The chemical problem at this site was how to cover a greasy surface without stranding the charges around it. The target, a two-component system response regulator from the DPANN group, presented loops rich in leucine, isoleucine and methionine alongside acidic and basic side chains, which are costly to strip of water unless they gain a partner.

Target sequence: MHSKIMIVDDEEDTVGLIKTLLKKEGYDVVTASSASECLKRLKEDGIDLILLDILMPEMSGRDLCIKLRKSREPYRGKIIYLSVIELLEYRKKYGKEELQKLNISDYITKPFDNRDLIRRVNAILA

Starting nanobody, numbered sequentially along the chain: EVQLLESGGGEVQPGGSLRLSCAASGFTLSSDIMHWYRQAPGKQREWVSTIVLPRYKKYASSVKGRFTISRDNAKNTLYLQMSSLRAEDTAVYYCAKGDPFYLSRENMDYWGQGTLVTVKP

In silico complex, binder last:
């Protein structure tokens, strides 16, 4: 049984690239283009990892992550943030502990190296 | 001391073009994240476009392919090139800056006064 990964990102080209890379690695992949779609799909599927874009219209990935962790039926799987903004800037804004408190497994900066993305996903799901 | 001043609005026919400017003072616009918003009559301010250094640009789906965000760091000025304008683009346009991790209007700390764009029938 293959781990199932959800890609949550409003950028179609980014979603297409990541989906292709992860399917080649043998993962089951679902996608969501918004926070609303992510929430809907989580009712339907057991998801092992969410790759979560932060800078999204309507609801940021940060607010979505908080909602996922603190809802009545929380998502208990893994989350990796994707961001065009460097990890250092995130820590300066929200503090060093927030990623750990939200149980974020990794923070990947866009643009990313394809092999590095795969290596980091494999490490989290191993 | 941070100030944002929009200009370039006006009346235009459907299909026409306008270039909006946002002059920034009290800070260096070379900060990575600047936004355009708009507010149509009777509606809430809505996000239009964002520019992030070095060249990352995002657009609301309603304007993608028709609007281009850019900036001139030497002039400390943000731009929005609008083309193929439609009646639904009629709004007061605002530039803004705020929390770099958000596109929502509630997370913006500074706004300009706005410039009116009217697309005539």

All structures and outcomes here were computed, and none was tested by experiment.

In the starting model, the binder's CDR3 placed Asp99 by target Lys93 and Tyr94, Phe101 among target Ile54, Ile85 and a neighbouring helix, Tyr102 by target Arg62 and Asp63, and Leu103 on the target loop from Leu55 to Pro57. From CDR2, Lys58 paired with target Asp10 and Glu11, while Val52 and Tyr56 lay against target Val84. Binder Ile33 in CDR1 met target Ile85, and framework Trp47 rested on target Pro57.

The first mutant, with aspartate 32 to tyrosine, valine 52 to leucine and serine 104 to glutamine, behaved as an improved binder in the prediction. Serine had made no lasting contact, whereas the longer Gln104 hydrogen-bonded to the backbone of target Met56 and Glu58 and lay against Met59. Binder position 32 stayed out of the interface, Leu52 still met target Val84, and Lys58 let go of target Leu55. Glutamine's reach was the likeliest benefit, though it was not tested alone. This mutant became the working design.

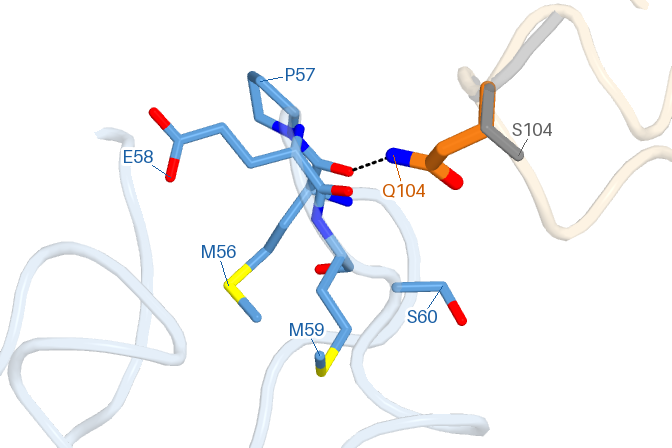
Serine 104 to glutamine beside target Met56 to Ser60, with the old side chain gray, the new one orange and target residues blue. Only one of the repeated predictions is pictured each time, with dashes for its possible hydrogen bonds; a bond that most other predictions lack is treated as absent in the text.

With isoleucine 33 to tyrosine, leucine 103 to threonine and glutamine 104 to asparagine, predicted affinity for the target decreased sharply. The mutant could not be placed reliably, leaving only the old contacts to reason from. Ile33 had grazed target Leu55, Leu103 had covered target Leu55 to Pro57, and Gln104 had bonded to that loop's backbone. Shorter side chains at 103 and 104 may have fallen short of the loop.

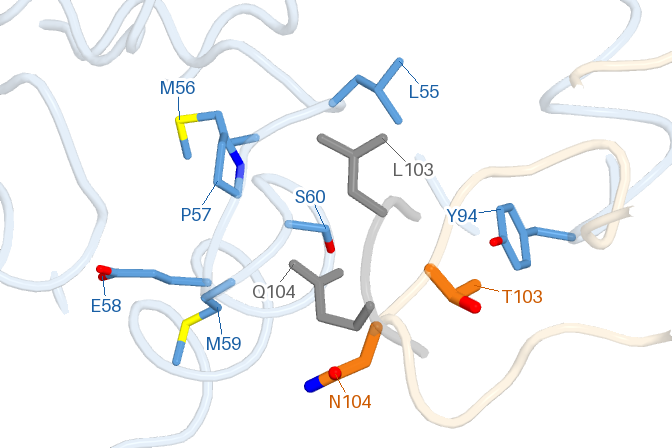
Glutamine 104 to asparagine and leucine 103 to threonine, laid onto the earlier design's pose near target Leu55 to Ser60.

Owing to isoleucine 33 to methionine and aspartate 99 to phenylalanine, the modelled complex weakened greatly, and no dependable arrangement emerged. Asp99 had formed a salt bridge with target Lys93 and a hydrogen bond with Tyr94, neither of which a phenyl ring can supply. That seemed a likelier cause than the swap at the marginal position 33.

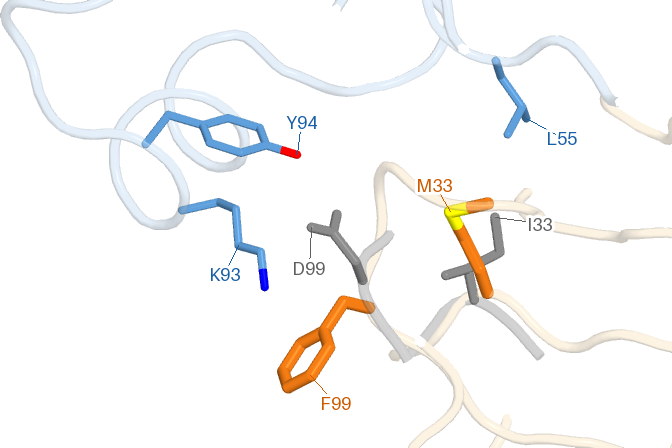
Aspartate 99 to phenylalanine and isoleucine 33 to methionine, with target Leu55, Lys93 and Tyr94.

The mutant carrying phenylalanine 101 to tyrosine and tyrosine 102 to asparagine was predicted to be a severely compromised binder. Its placement was uncertain. Phe101 had occupied a largely nonpolar pocket lined by target Ile54, Ile85, Tyr90 and Tyr94, where an added hydroxyl might fit poorly. Asparagine probably lacked the reach that had let Tyr102 bond to target Arg62 and Asp63.

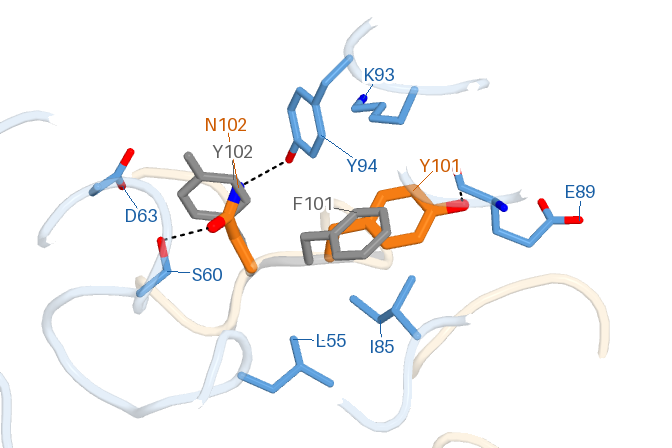
Phenylalanine 101 to tyrosine and tyrosine 102 to asparagine, near target Asp63, Ile85 and Tyr94.

After the CDR3 swaps arginine 105 to proline and asparagine 107 to histidine, computed affinity increased. Neither old residue had held a steady contact, Pro105 made none, and His107 only brushed target Asp63, so the contacts explained little. Proline may have stiffened the loop in a useful shape. Both swaps entered the working design.

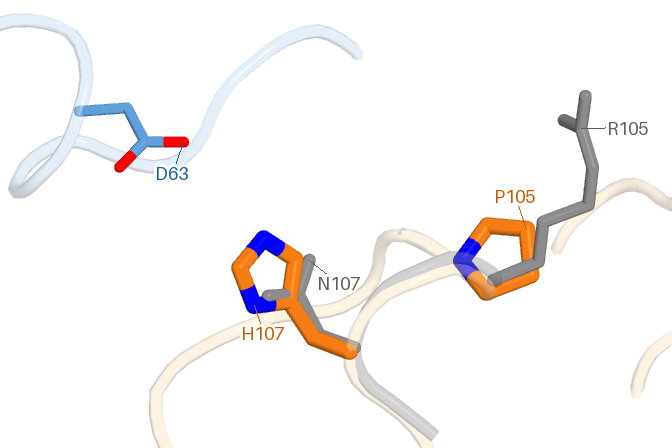
Asparagine 107 to histidine and arginine 105 to proline, with target Asp63.

As a result of leucine 52 to isoleucine, tyrosine 102 to phenylalanine and histidine 107 to asparagine, the predicted complex became much weaker. Phe102 still leaned on target Ser60 but, lacking a hydroxyl, lost the hydrogen bonds to Arg62 and Asp63, plausibly the main cost. Ile52 kept target Val84, and Asn107 made no steady contact. Binder Asp99 also lost its bond to target Tyr94, and Phe101 slipped off target Ile54. New salt bridges from binder Lys58 and Lys64, to target Asp53 and Asp13 respectively, did not compensate.

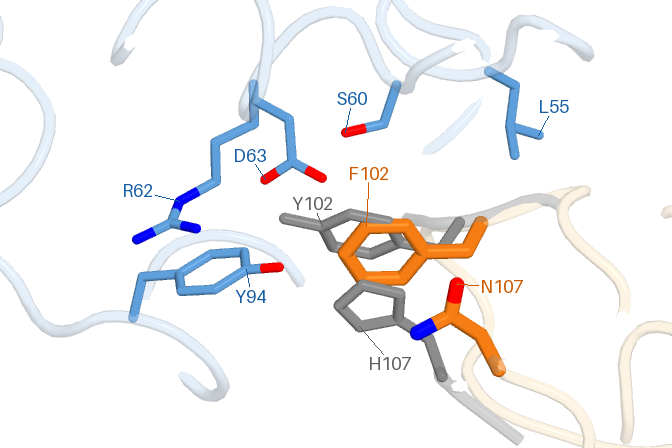
Tyrosine 102 to phenylalanine and histidine 107 to asparagine, near target Ser60, Arg62 and Asp63.

The mutant with leucine 52 to isoleucine and glutamine 104 to proline behaved as a compromised binder in the model. In the working design, Gln104 had bonded to the backbone of target Met56 and Pro57 and rested on Met59. Proline, which cannot donate a hydrogen bond, merely skimmed that loop. This loss probably mattered most, since Ile52 retained target Val84 and binder Ile33 gained contact with target Ile85.

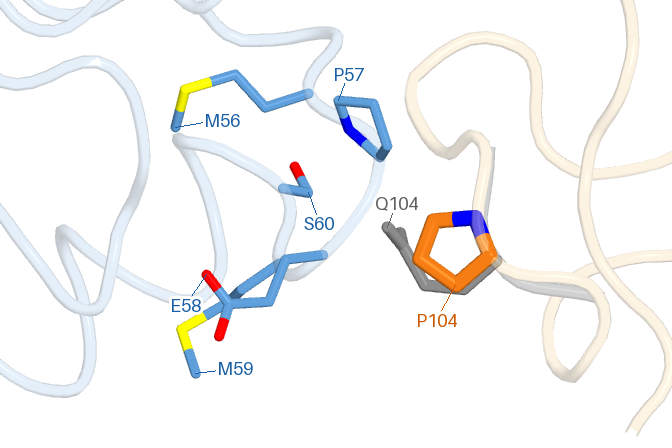
Glutamine 104 to proline, beside target Met56 to Ser60.

With tyrosine 56 to phenylalanine and leucine 103 to aspartate, expected affinity fell steeply, and the model offered no trustworthy pose. Leu103 had covered target Leu55, Met56 and Pro57, a nonpolar patch ill suited to a carboxylate. Binder Tyr56, which lay against target Val84, also gave up the hydroxyl it could offer to its partner, target Glu11. Either change may have contributed.

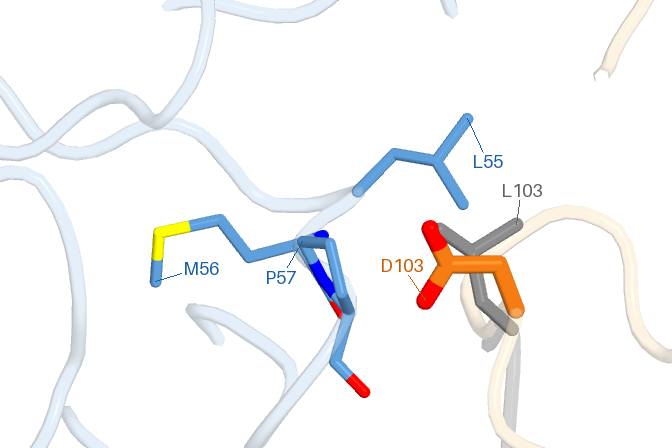
Leucine 103 to aspartate, with target Leu55, Met56 and Pro57.

Owing to lysine 58 to tyrosine, phenylalanine 101 to lysine and tyrosine 102 to serine, the computed complex weakened drastically. Its geometry was unresolved. The swaps removed the positive partner of target Asp10 and Glu11, replaced the pocket's ring with a charge, and left position 102 probably too short for target Arg62 and Asp63. Their effects could not be separated.

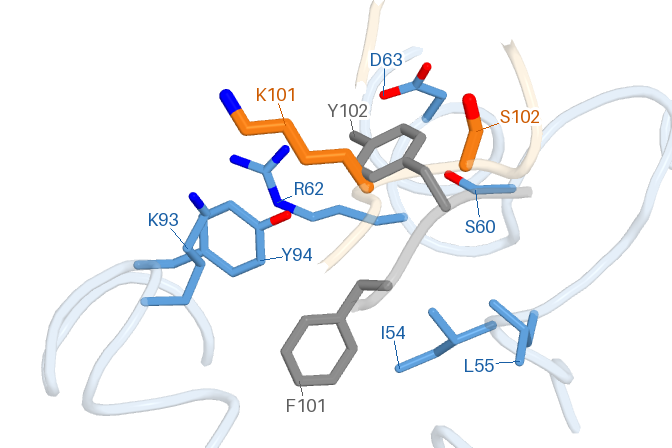
Phenylalanine 101 to lysine and tyrosine 102 to serine, laid onto the earlier design's pose near target Ile54, Arg62, Asp63 and Lys93.

Combining tyrosine 56 to phenylalanine, aspartate 99 to glutamate and glutamine 104 to tyrosine gave a much poorer predicted binder. Phe56 added contact with target Leu55 but lost the bond to Glu11, which binder Lys64 now engaged. Glu99 formed a salt bridge with target Lys93 but dropped the bond to Tyr94. Tyr104 stayed on target Met59 and traded the Met56 and Pro57 backbone bonds for bonds to the Ser60 backbone and Asp63. The new contacts were apparently poor substitutes, though they did not explain so large a fall.

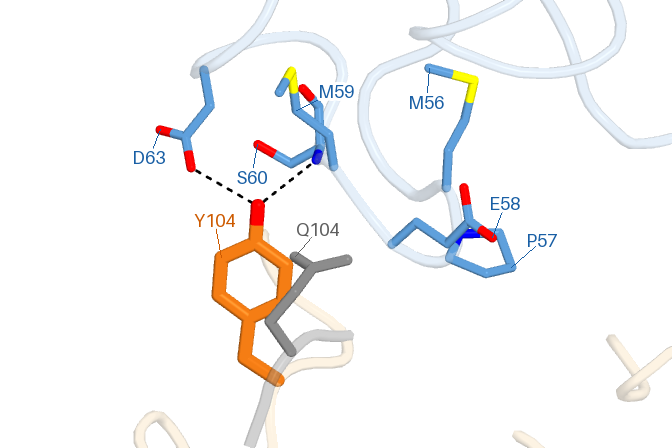
Glutamine 104 to tyrosine, with target Met56 to Ser60 and Asp63.

For tyrosine 102 to arginine with leucine 103 to isoleucine, modelled affinity decreased greatly, and no reliable binding mode was found. Tyrosine had bonded to both target Arg62 and Asp63, whereas arginine would attract one and repel the other. Isoleucine, which branches closer to the backbone than leucine, may also have fitted target Leu55 to Pro57 less well.

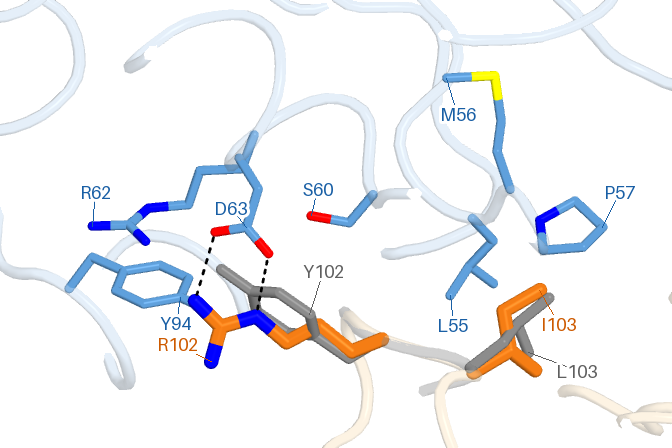
Tyrosine 102 to arginine and leucine 103 to isoleucine, near target Leu55 to Pro57, Arg62 and Asp63.

Following proline 100 to valine, phenylalanine 101 to tryptophan and tyrosine 102 to arginine, the predicted complex weakened severely. Trp101 kept most of the pocket but no longer reached target Ile54, perhaps because it was too bulky. Arg102 formed a salt bridge with target Asp63 at the price of a like charge beside Arg62. Position 100 shifted its faint contact from target Leu55 and Ile85 to Lys93, and binder Asp99 lost its bond to target Tyr94.

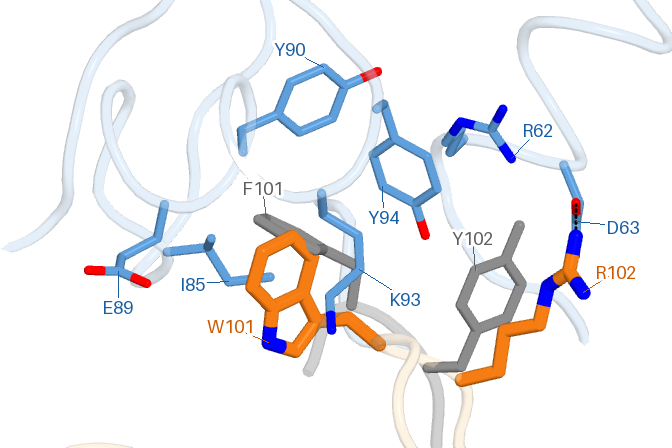
Phenylalanine 101 to tryptophan and tyrosine 102 to arginine, near target Arg62, Asp63, Ile85 and Tyr94.

The mutant with isoleucine 33 to serine, leucine 53 to alanine and proline 54 to serine behaved as an improved binder in the calculation. Among these CDR1 and CDR2 residues, only Ile33 had grazed the target, at Leu55, and no replacement made steady contact. The effect seemed indirect: binder Leu52 moved from target Val84 onto Leu55 and Ile85, and Lys58 regained target Leu55. Smaller side chains and a freer backbone may have let CDR2 settle. All three swaps joined the working design.

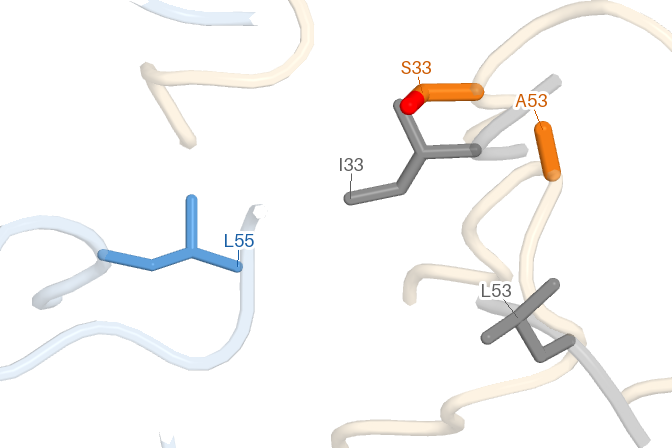
Isoleucine 33 to serine and leucine 53 to alanine, with target Leu55.

With aspartate 99 to valine and phenylalanine 101 to valine, predicted affinity dropped a long way, and the binder's position could not be established. Valine could not reproduce the polar bonds of Asp99 to target Lys93 and Tyr94, and it was presumably too small for the pocket that Phe101 had filled.

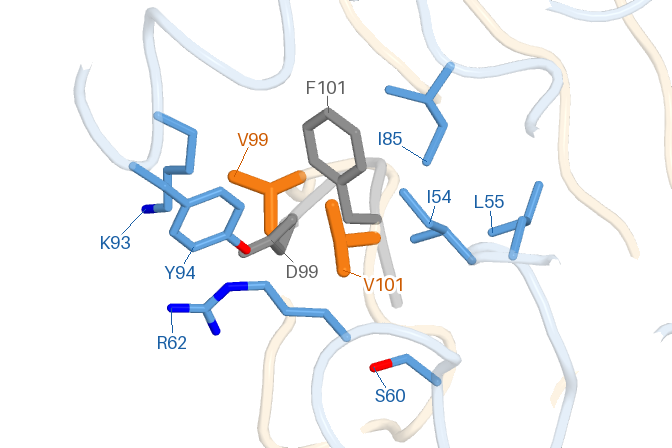
Phenylalanine 101 to valine and aspartate 99 to valine, near target Ile54, Ile85, Lys93 and Tyr94.

Owing to lysine 58 to histidine, phenylalanine 101 to tyrosine and tyrosine 102 to glutamine, the modelled complex became far weaker. His58 still touched target Asp10 and Glu11, but without salt bridges. Tyr101 bonded to the backbone of target Glu89 and lost Ile54, Tyr90 and Tyr94, while Gln102 held target Asp63 but not Arg62. Binder Leu52 and Asp99 lost contacts too. Each replacement appeared to do only part of its predecessor's job.

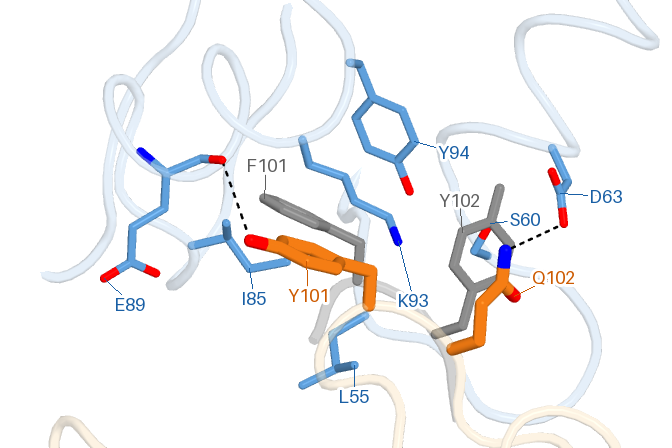
Phenylalanine 101 to tyrosine and tyrosine 102 to glutamine, near target Asp63, Ile85, Glu89 and Lys93.

The mutant bearing tyrosine 56 to arginine, phenylalanine 101 to tyrosine and leucine 103 to glycine was computed to be a badly compromised binder. It had no credible docked structure. Binder Tyr56 had rested on target Val84, Phe101 in the pocket and Leu103 on target Leu55 to Pro57. Adding a charge, adding a hydroxyl and deleting a side chain plausibly disturbed this nonpolar packing.

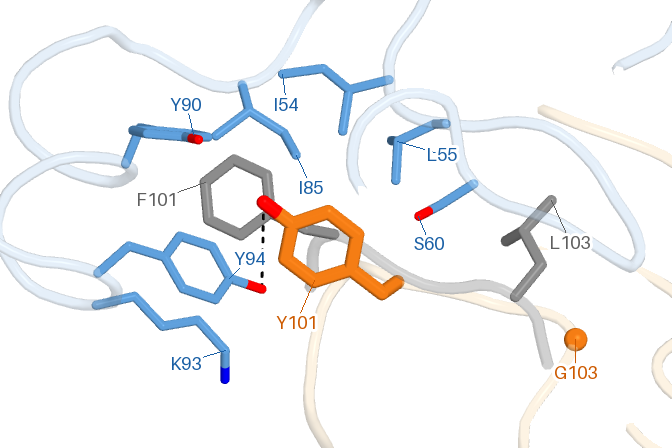
Phenylalanine 101 to tyrosine and leucine 103 to glycine, near target Ile54, Leu55, Ile85 and Tyr90.

After proline 100 to lysine, phenylalanine 101 to histidine and histidine 107 to asparagine, expected affinity decreased sharply. Lys100 replaced proline's glancing contacts with a salt bridge to target Glu89, but the smaller, more polar His101 retained only target Ile85 and Lys93. Position 107 no longer brushed target Asp63. Binder Tyr102 exchanged its bond to target Arg62 for one to Tyr94, which Asp99 released. An underfilled pocket probably outweighed the added charge pair.

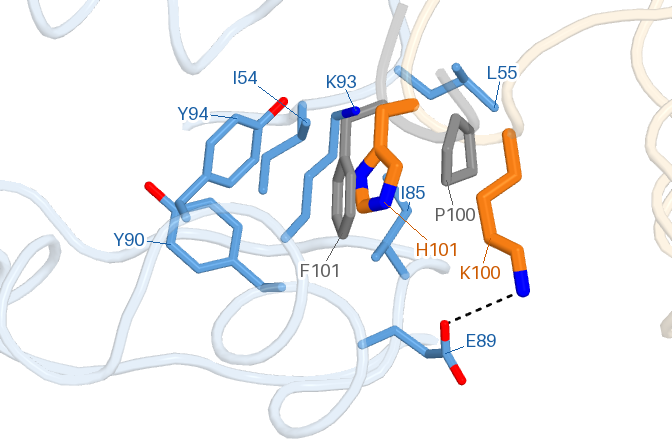
Phenylalanine 101 to histidine and proline 100 to lysine, near target Ile54, Ile85, Glu89 and Lys93.

The best design overall differed from the start by Tyr32, Ser33, Leu52, Ala53, Ser54, Gln104, Pro105 and His107. It was predicted to bind far better, with a confidently modelled interface.

Final sequence: EVQLLESGGGEVQPGGSLRLSCAASGFTLSSYSMHWYRQAPGKQREWVSTILASRYKKYASSVKGRFTISRDNAKNTLYLQMSSLRAEDTAVYYCAKGDPFYLQPEHMDYWGQGTLVTVKP

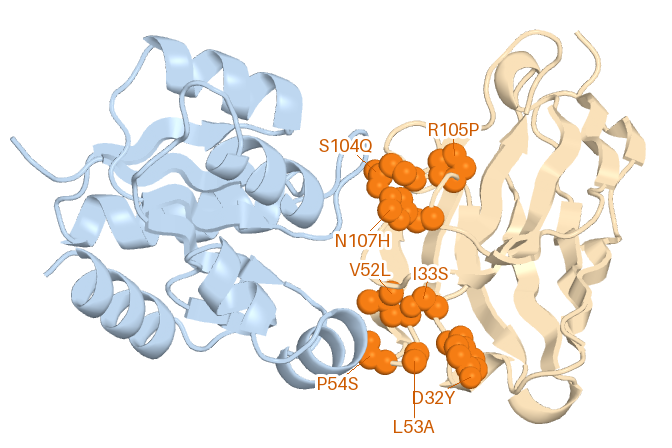
The whole final complex, with the target pale blue, the binder pale orange and side chains that differ from the start as orange spheres.

The predictions favored an interface carried by CDR3: aspartate at 99 for target Lys93 and Tyr94, phenylalanine at 101 reaching target Ile54, tyrosine at 102 bridging target Arg62 and Asp63 with its hydroxyl, leucine at 103 on target Leu55 to Pro57, and glutamine at 104 bonding to that loop's backbone. In support, binder Lys58 paired with target Asp10 and Glu11, Lys64 also met Glu11, and Trp47, Leu52 and Tyr56 covered the target's Pro57, Leu55, Ile85 and Val84. Gains came at the margins, in mutants with a longer polar side chain at 104, proline and histidine at 105 and 107, or small residues at 33, 53 and 54.

The predictions disfavored resizing the ring at 101 or making it polar, removing the hydroxyl or adding a positive charge at 102, and replacing Asp99, Leu103 or Lys58, even when new contacts appeared. Because the swaps always came in groups, these preferences remained inferences about individual positions.